Designing a minibinder for an MmcQ/YjbR family protein

How do you cover a greasy patch that is ringed with positive charge? This site, on an MmcQ/YjbR family DNA-binding protein from Microbacteriaceae, sets methionines, valines and aromatic rings among lysines and arginines, and a binder has to accommodate both. All structures and binding outcomes here are computed, and none has been measured.

Target sequence: MAVLDDVRALGAELERSYHAYVRGRLKFRVGQMVYVAFSLDEAVMGFAFPKEERAALVAGNPRKFQMPSESELRFNWVHADLAVLKPSEARELVVDAWRMVVPAKLARAYDLAHPTGPH

Starting binder, 74 residues: DEEEIDEITEELSFILLYFKNDISFDNEEDQELIREAYDLYKILIKLADDDDDILEFLYQVYRYFKDEFEKLAA

The two are predicted to dock like this:
Amino acid sequence: MAVLDDVRALGAELERSYHAYVRGRLKFRVGQMVYVAFSLDEAVMGFAFPKEERAALVAGNPRKFQMPSESELRFNWVHADLAVLKPSEARELVVDAWRMVVPAKLARAYDLAHPTGPH
Amino acid sequence: DEEEIDEITEELSFILLYFKNDISFDNEEDQELIREAYDLYKILIKLADDDDDILEFLYQVYRYFKDEFEKLAA
């Protein structure tokens, strides 16, 4: 899937970010912080996202975004259907999630180097 | 074992992520999560042995919740 290949590459390129596989599931980590996790069939991307904004995201586009599992509901996390996402959209979501797990100084350095990046 | 370590580490990381940008510890839900984090921390520190990456993460967790963990240890 082309979107998966794009975000997979991004998950290895972002500073301090690396791939991990846990029980066959691909995850993007900074240190021990997981900020993106794929379902086993890689149809669903889970990613760090502010819990307070999540309901609006899902309501605005329920084909693309879904509430996370019951055990994930209390956390800053949400799901996206990879088949529906555009590559640029998926990249922005991954960078936004990465910003949540790195020091603010590092996130700012990225933004200065990529002025068209997510807000 | 290794699978248990991975699961506990991930749960701790989600709790840390929950507190991103606004650590108030003001309500019972927050306090319950901090107690849960302390329980997981205690388990993981025993299981981590000499894994430097896990130990570094545990220092990060402890420093983040320092005052609250010290109250729970008392």
């Amino acid at each position: 899937m082309a979107v998966l290949d794009d975000v997979r590459a991004l998950g290895a390129e972002l500073e301090r970010s690396y791939h991990a596989y846990v029980r066959g599931r691909l995850k993007f980590r900074v240190g021990q912080m997981v900020y993106v996790a794929f379902s086993l069939d890689e149809a669903v991307m889970g990613f760090a996202f502010p819990k307070e904004e999540r309901a609006a995201l899902v309501a605005g586009n329920p084909r693309k975004f879904q509430m996370p599992s019951e055990s994930e509901l209390r956390f800053n996390w949400v799901h996206a259907d990879l088949a529906v996402l555009k590559p640029s959209e998926a990249r922005e979501l991954v960078v936004d999630a990465w910003r949540m797990v790195v020091p603010a100084k590092l996130a700012r350095a990225y933004d200065l180097a990529h002025p068209t990046g997510p807000h | 074992d290794e699978e248990e370590i991975d699961e506990i580490t991930e749960e701790l990381s989600f709790i840390l992520l929950y507190f991103k940008n606004d650590i108030s510890f003001d309500n019972e839900e927050d306090q319950e999560l901090i107690r849960e984090a302390y329980d997981l921390y205690k388990i993981l520190i025993k299981l981590a042995d000499d894994d430097d990456d896990i130990l570094e993460f545990l220092y990060q967790v402890y420093r983040y919740f320092k005052d609250e963990f010290e109250k729970l240890a008392a």

The binder makes most of its contacts through helix 1, with a few from helices 2 and 3. Each step modifies the current lead, initially this starting design, and is compared with it.

Step 1. L17→S replaces a helix 1 leucine that packs against target A48, N76 and M100 and hydrogen-bonds to N76 through its backbone. This is predicted to destabilize the complex severely and is dropped. No reliable binding mode emerges, probably because serine is too small and polar to fill the leucine's place.

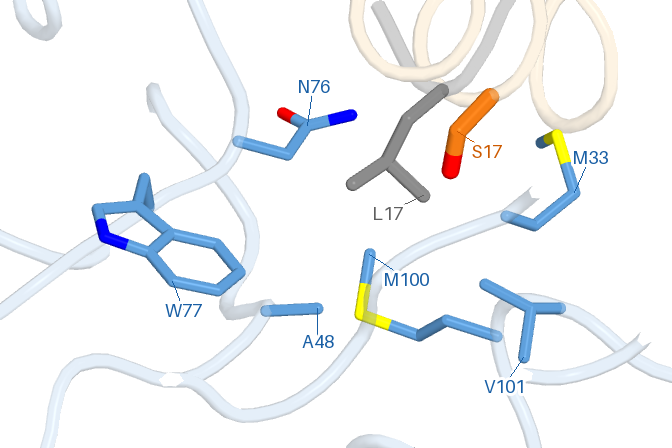
L17→S near target A48, N76 and M100, with the old side chain gray, the new one orange and target residues blue. These views use one predicted model apiece and draw its polar contacts as dashes; the text follows the consensus of the predictions, so the two can differ.

Step 2. S13→L enlarges a helix 1 residue lying against target M33. Computed binding goes down sharply, with no convincing placement of the binder, so serine stays. Although leucine usually suits a methionine neighbor, there may be no room for it here.

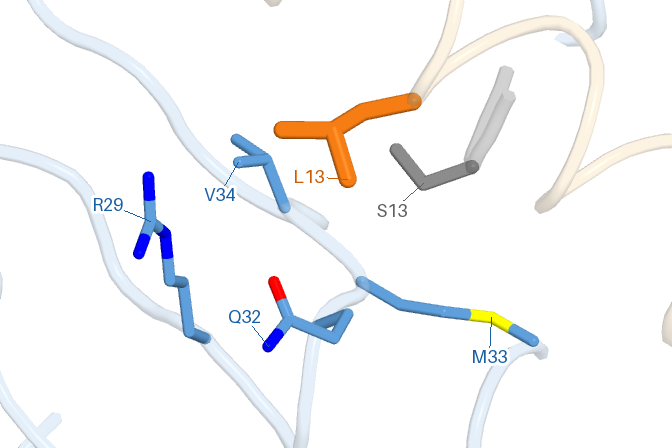
S13→L beside target R29, Q32, M33 and V34.

Step 3. F14→Y and L17→Y alter the phenylalanine on target F75 and W77 and the leucine on A48, N76 and M100. The pair ranks far lower and is discarded. Its docking is uncertain. A buried hydroxyl or an oversized ring could be responsible, but the two substitutions cannot be separated.

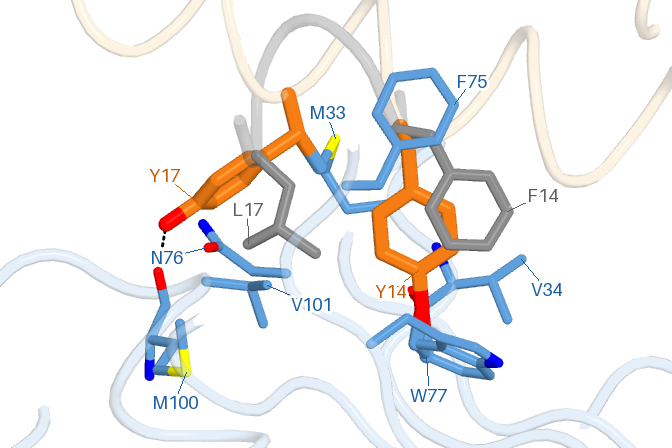
F14→Y and L17→Y with target M33, F75, N76, W77 and M100.

Step 4. L33→D in helix 2 and F57→L in helix 3 change residues resting on target R74 and Q32, respectively. The variant scores far below the current lead, which stands. No dependable complex is modelled. Aspartate might in principle pair with R74, but both substitutions give up nonpolar surface, and either could also disturb the binder's fold.

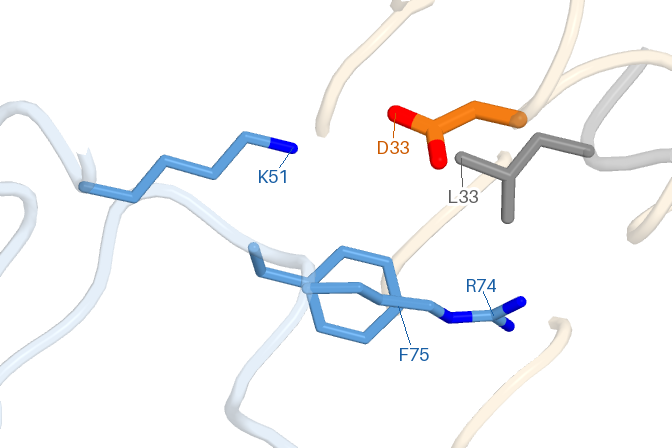
L33→D near target K51, R74 and F75.

Step 5. E10→R reverses the charge of a helix 1 residue that forms a salt bridge with target K27 and touches V34. It is expected to reduce affinity greatly and is not kept. The binder finds no well-defined position, plausibly because attraction to K27 becomes repulsion.

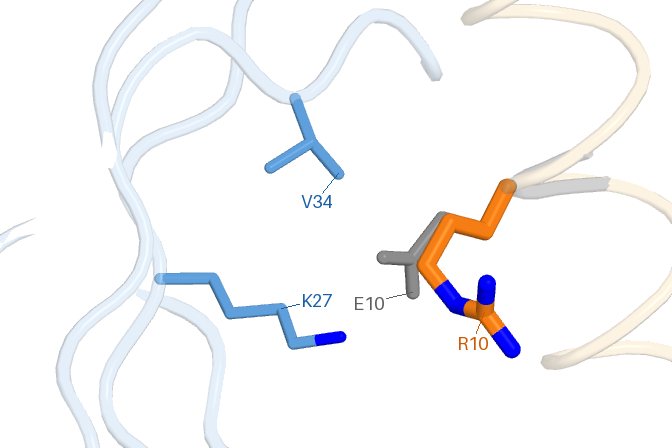
E10→R overlaid on the earlier design's pose, with target K27 and V34.

Step 6. Y18→R replaces the helix 1 tyrosine lying against target K51. Computed binding goes up, and this becomes the current lead. The arginine touches target K51 and F75 and hydrogen-bonds to the R74 backbone, while its own backbone bonds to N76. These additions apparently outweigh the like charge of K51. Nearby, binder L17 trades target A48 for M33, and binder K20 leaves M100 for a hydrogen bond to the V101 backbone.

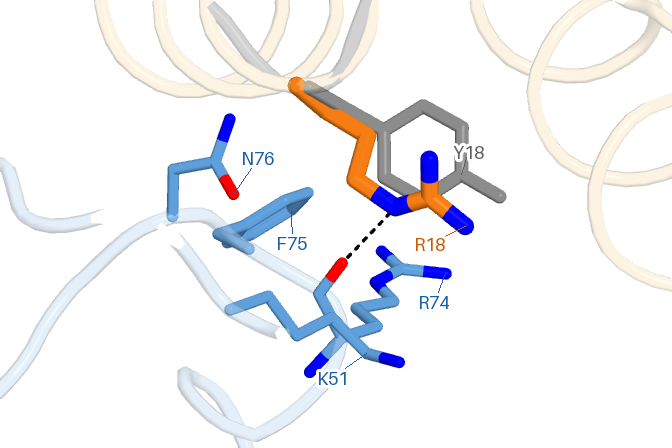
Y18→R among target K51, R74, F75 and N76.

Step 7. E10→N neutralizes the partner of target K27, while L33→I reshapes the leucine on target R74. Together they rank much lower and are set aside. The binding mode is unresolved. Loss of the salt bridge would fit step 5, though the isoleucine may contribute.

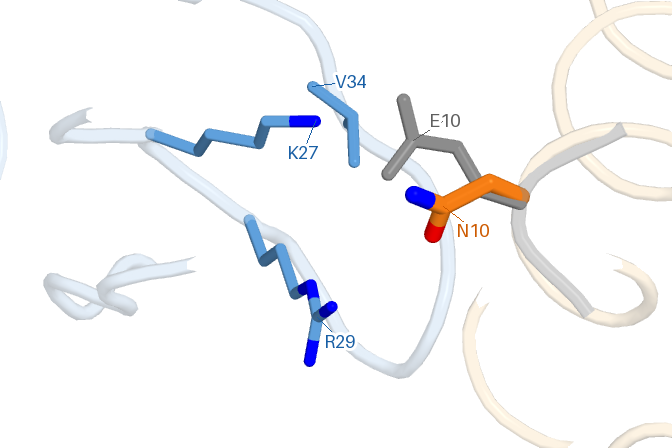
E10→N overlaid on the earlier design's pose, with target K27, R29 and V34.

Step 8. E10→K puts a positive charge opposite target K27, and F14→I removes the ring that meets target F75 and W77. The combination is predicted to destabilize the complex strongly, so the current lead is unchanged. No credible arrangement is found; charge repulsion, lost aromatic packing or both could explain that.

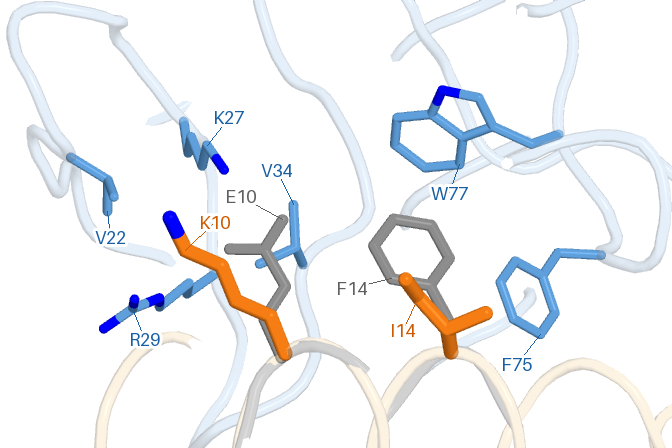
E10→K and F14→I overlaid on the earlier design's pose, with target K27, V34, F75 and W77.

Step 9. D6→E lengthens a helix 1 acid with no consistent target contact, and E11→L replaces one that forms a salt bridge with target R74. The pair is expected to enhance affinity, and both are carried forward. E6 now reaches target V22 and pairs with R29, while L11 lies against F75. Binder R18 gains a salt bridge to target E52, and binder K20 loses its bond to V101. Extra reach and nonpolar packing are both plausible benefits, but neither is tested alone.

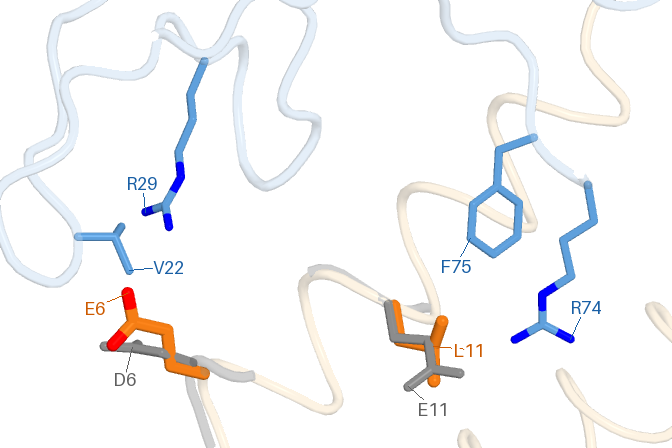
D6→E and E11→L with target V22, R29, R74 and F75.

Step 10. R18→Y restores tyrosine where arginine touches target K51 and F75, pairs with E52 and makes a backbone bond to N76. The reversion scores below the current lead, so arginine remains. Tyrosine keeps the F75 and N76 interactions but loses K51 and E52. As in step 6, the long, charged side chain seems to suit this polar edge better.

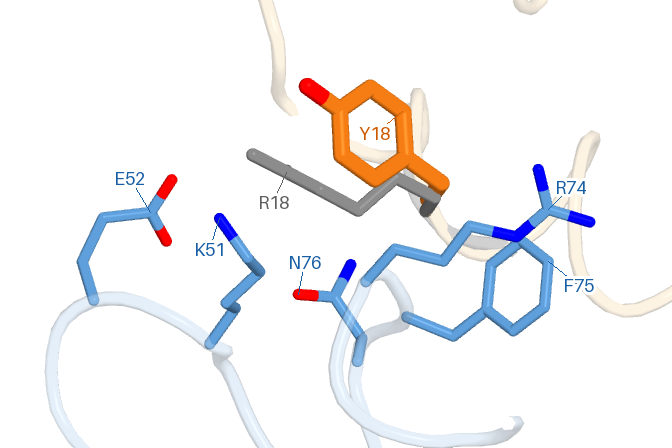
R18→Y among target K51, E52, R74, F75 and N76.

Step 11. F14→M swaps the ring on target F75 and W77 for a flexible chain, and K20→Y replaces a helix 1 lysine that only grazes target M100 and V101. Computed binding goes down, and neither is retained. M14 still meets both aromatics and Y20 settles against M100, so the contacts do not explain the decline.

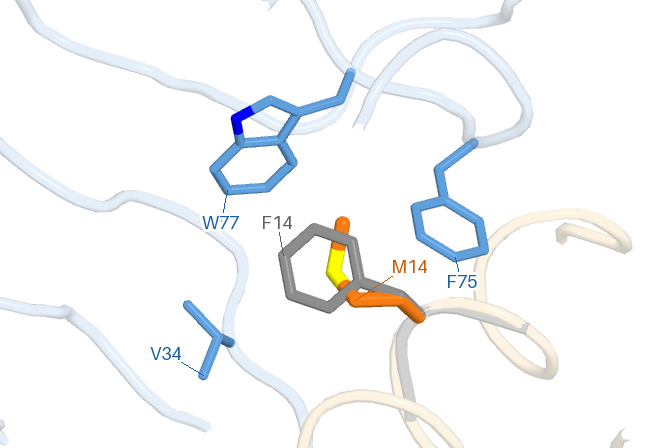
F14→M against target V34, F75 and W77.

Step 12. E7→D shortens the helix 1 acid paired with target R23, and D49→P changes a loop residue with no regular target contact. This design ranks higher and becomes the current lead. D7 keeps the salt bridge and P49 still has no steady partner, leaving no obvious explanation in the contacts. A less mobile acid or a stiffer loop might help.

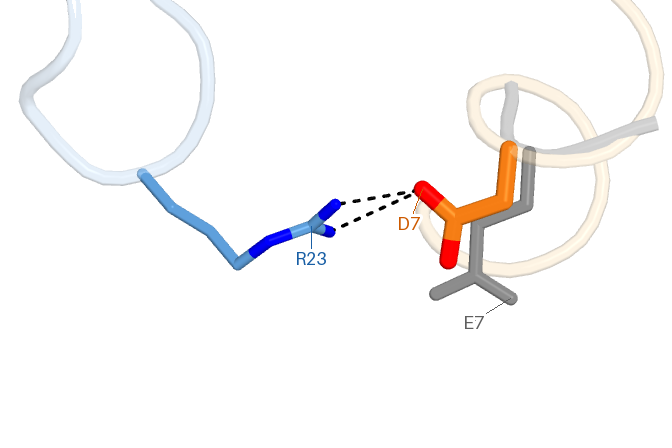
E7→D beside target R23.

Step 13. L16→F enlarges a helix 1 residue touching target M33. Computed binding is essentially unchanged, and leucine stays. Phenylalanine also rests on M33, while binder K20 regains its bond to the target V101 backbone and binder L17 loses an A48 contact present in the current lead. Position 16 appears to have spare room but little to gain from filling it.

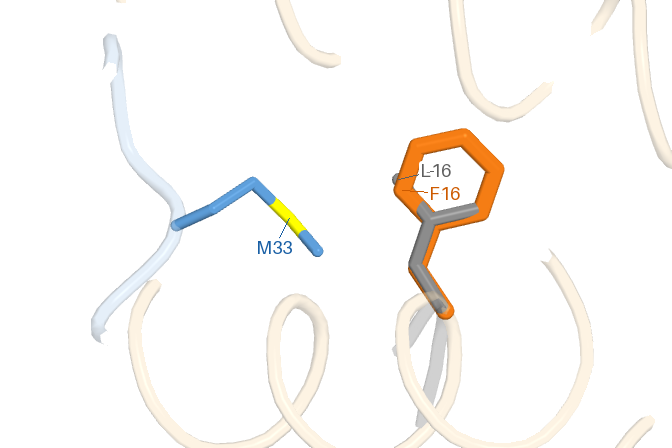
L16→F beside target M33.

Step 14. L16→V trims the residue on target M33, and R18→Q neutralizes the arginine against target K51 and F75. The pair is expected to reduce affinity and is dropped. V16 keeps M33, while Q18 touches F75 and hydrogen-bonds to R74 and N76 but loses K51. Binder L17 gains packing on N76, and binder L33 leaves R74. Glutamine's shorter reach or valine's weaker helix preference may be the cost.

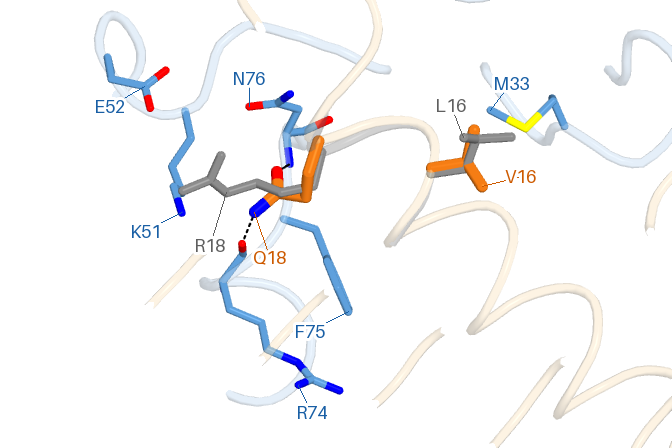
L16→V and R18→Q with target M33, K51, R74, F75 and N76.

Step 15. E10→K, this time alone, replaces the glutamate engaging target K27 and V34. It scores far below the current lead and is rejected. Again no trustworthy docking results. Lysine is thus damaging without F14→I, and every replacement tried here points to a need for negative charge.

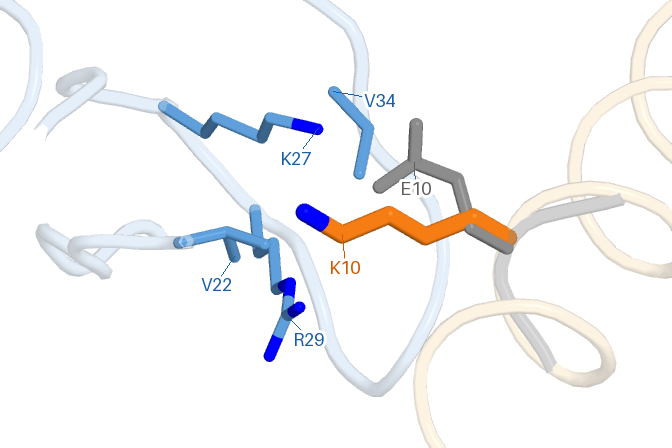
E10→K overlaid on the earlier design's pose, with target V22, K27, R29 and V34.

Step 16. F14→M, at the contact with target F75 and W77, now accompanies N21→G, in a loop that just brushes target M100. The variant ranks about level with the current lead and is not adopted. M14 retains both aromatic partners, and G21 has no lasting contact. Methionine seems tolerable, which casts suspicion on K20→Y in step 11, although the backgrounds differ.

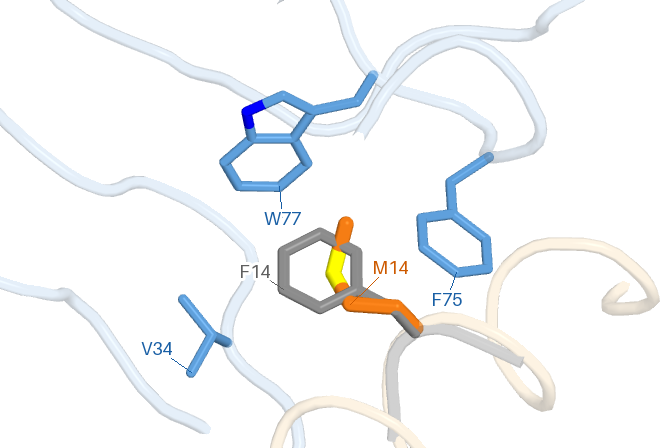
F14→M near target V34, F75 and W77.

Step 17. D22→G and F25→E change two binder loop residues, neither in steady contact with the target. Computed binding holds about even, and the current lead stays. The new residues also lack partners, as expected away from the interface. Binder L17 loses target A48 and binder R18 its backbone bond to N76, at no evident net cost.

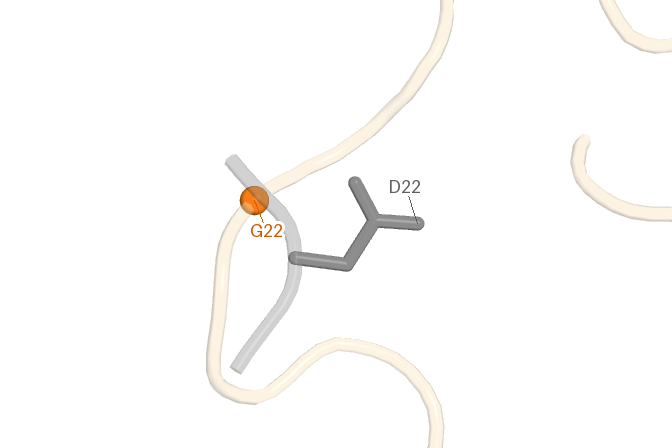
D22→G, with no target residue close enough to be drawn.

The best design is the one from step 12, carrying D6→E, E7→D, E11→L, Y18→R and D49→P. It ranks far above the start, and its interface is predicted with confidence.

Final sequence: DEEEIEDITELLSFILLRFKNDISFDNEEDQELIREAYDLYKILIKLAPDDDDILEFLYQVYRYFKDEFEKLAA

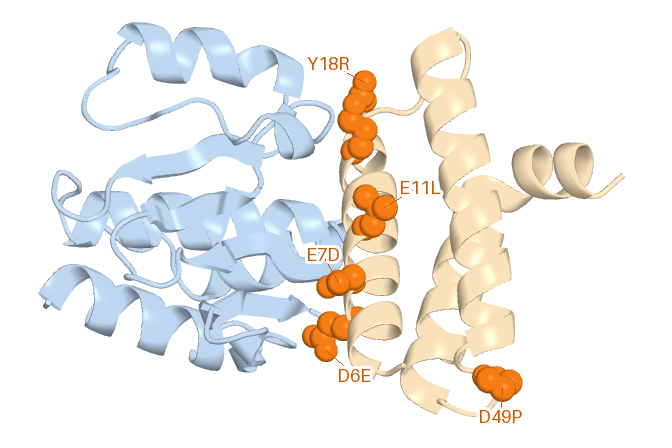
The whole final complex, with the target pale blue, the binder pale orange and side chains that differ from the start as orange spheres.

The predictions favor a helix 1 that runs from acidic to nonpolar. Binder E3 and D7 pair with target R23, E6 with R29, and E10 with K27, the charge pair best supported by substitutions. Binder L11, F14 and I15 then cover target F75, with F14 also on W77, while L17 sits among M33, A48 and M100. Methionine appears acceptable at binder position 14, as does phenylalanine at 16 against target M33.

At binder position 18, the predictions prefer arginine to tyrosine despite nearby target K51; its salt bridge to E52 is absent from the final model. From the other helices, binder L33 and E36 meet target R74, and F57 meets Q32.

The clearest things to avoid are positive charge at binder position 10, leucine's bulk at 13, and a small polar residue at 17. Tyrosines at 14 and 17, and L33→D with F57→L, are also disfavored, though only as pairs.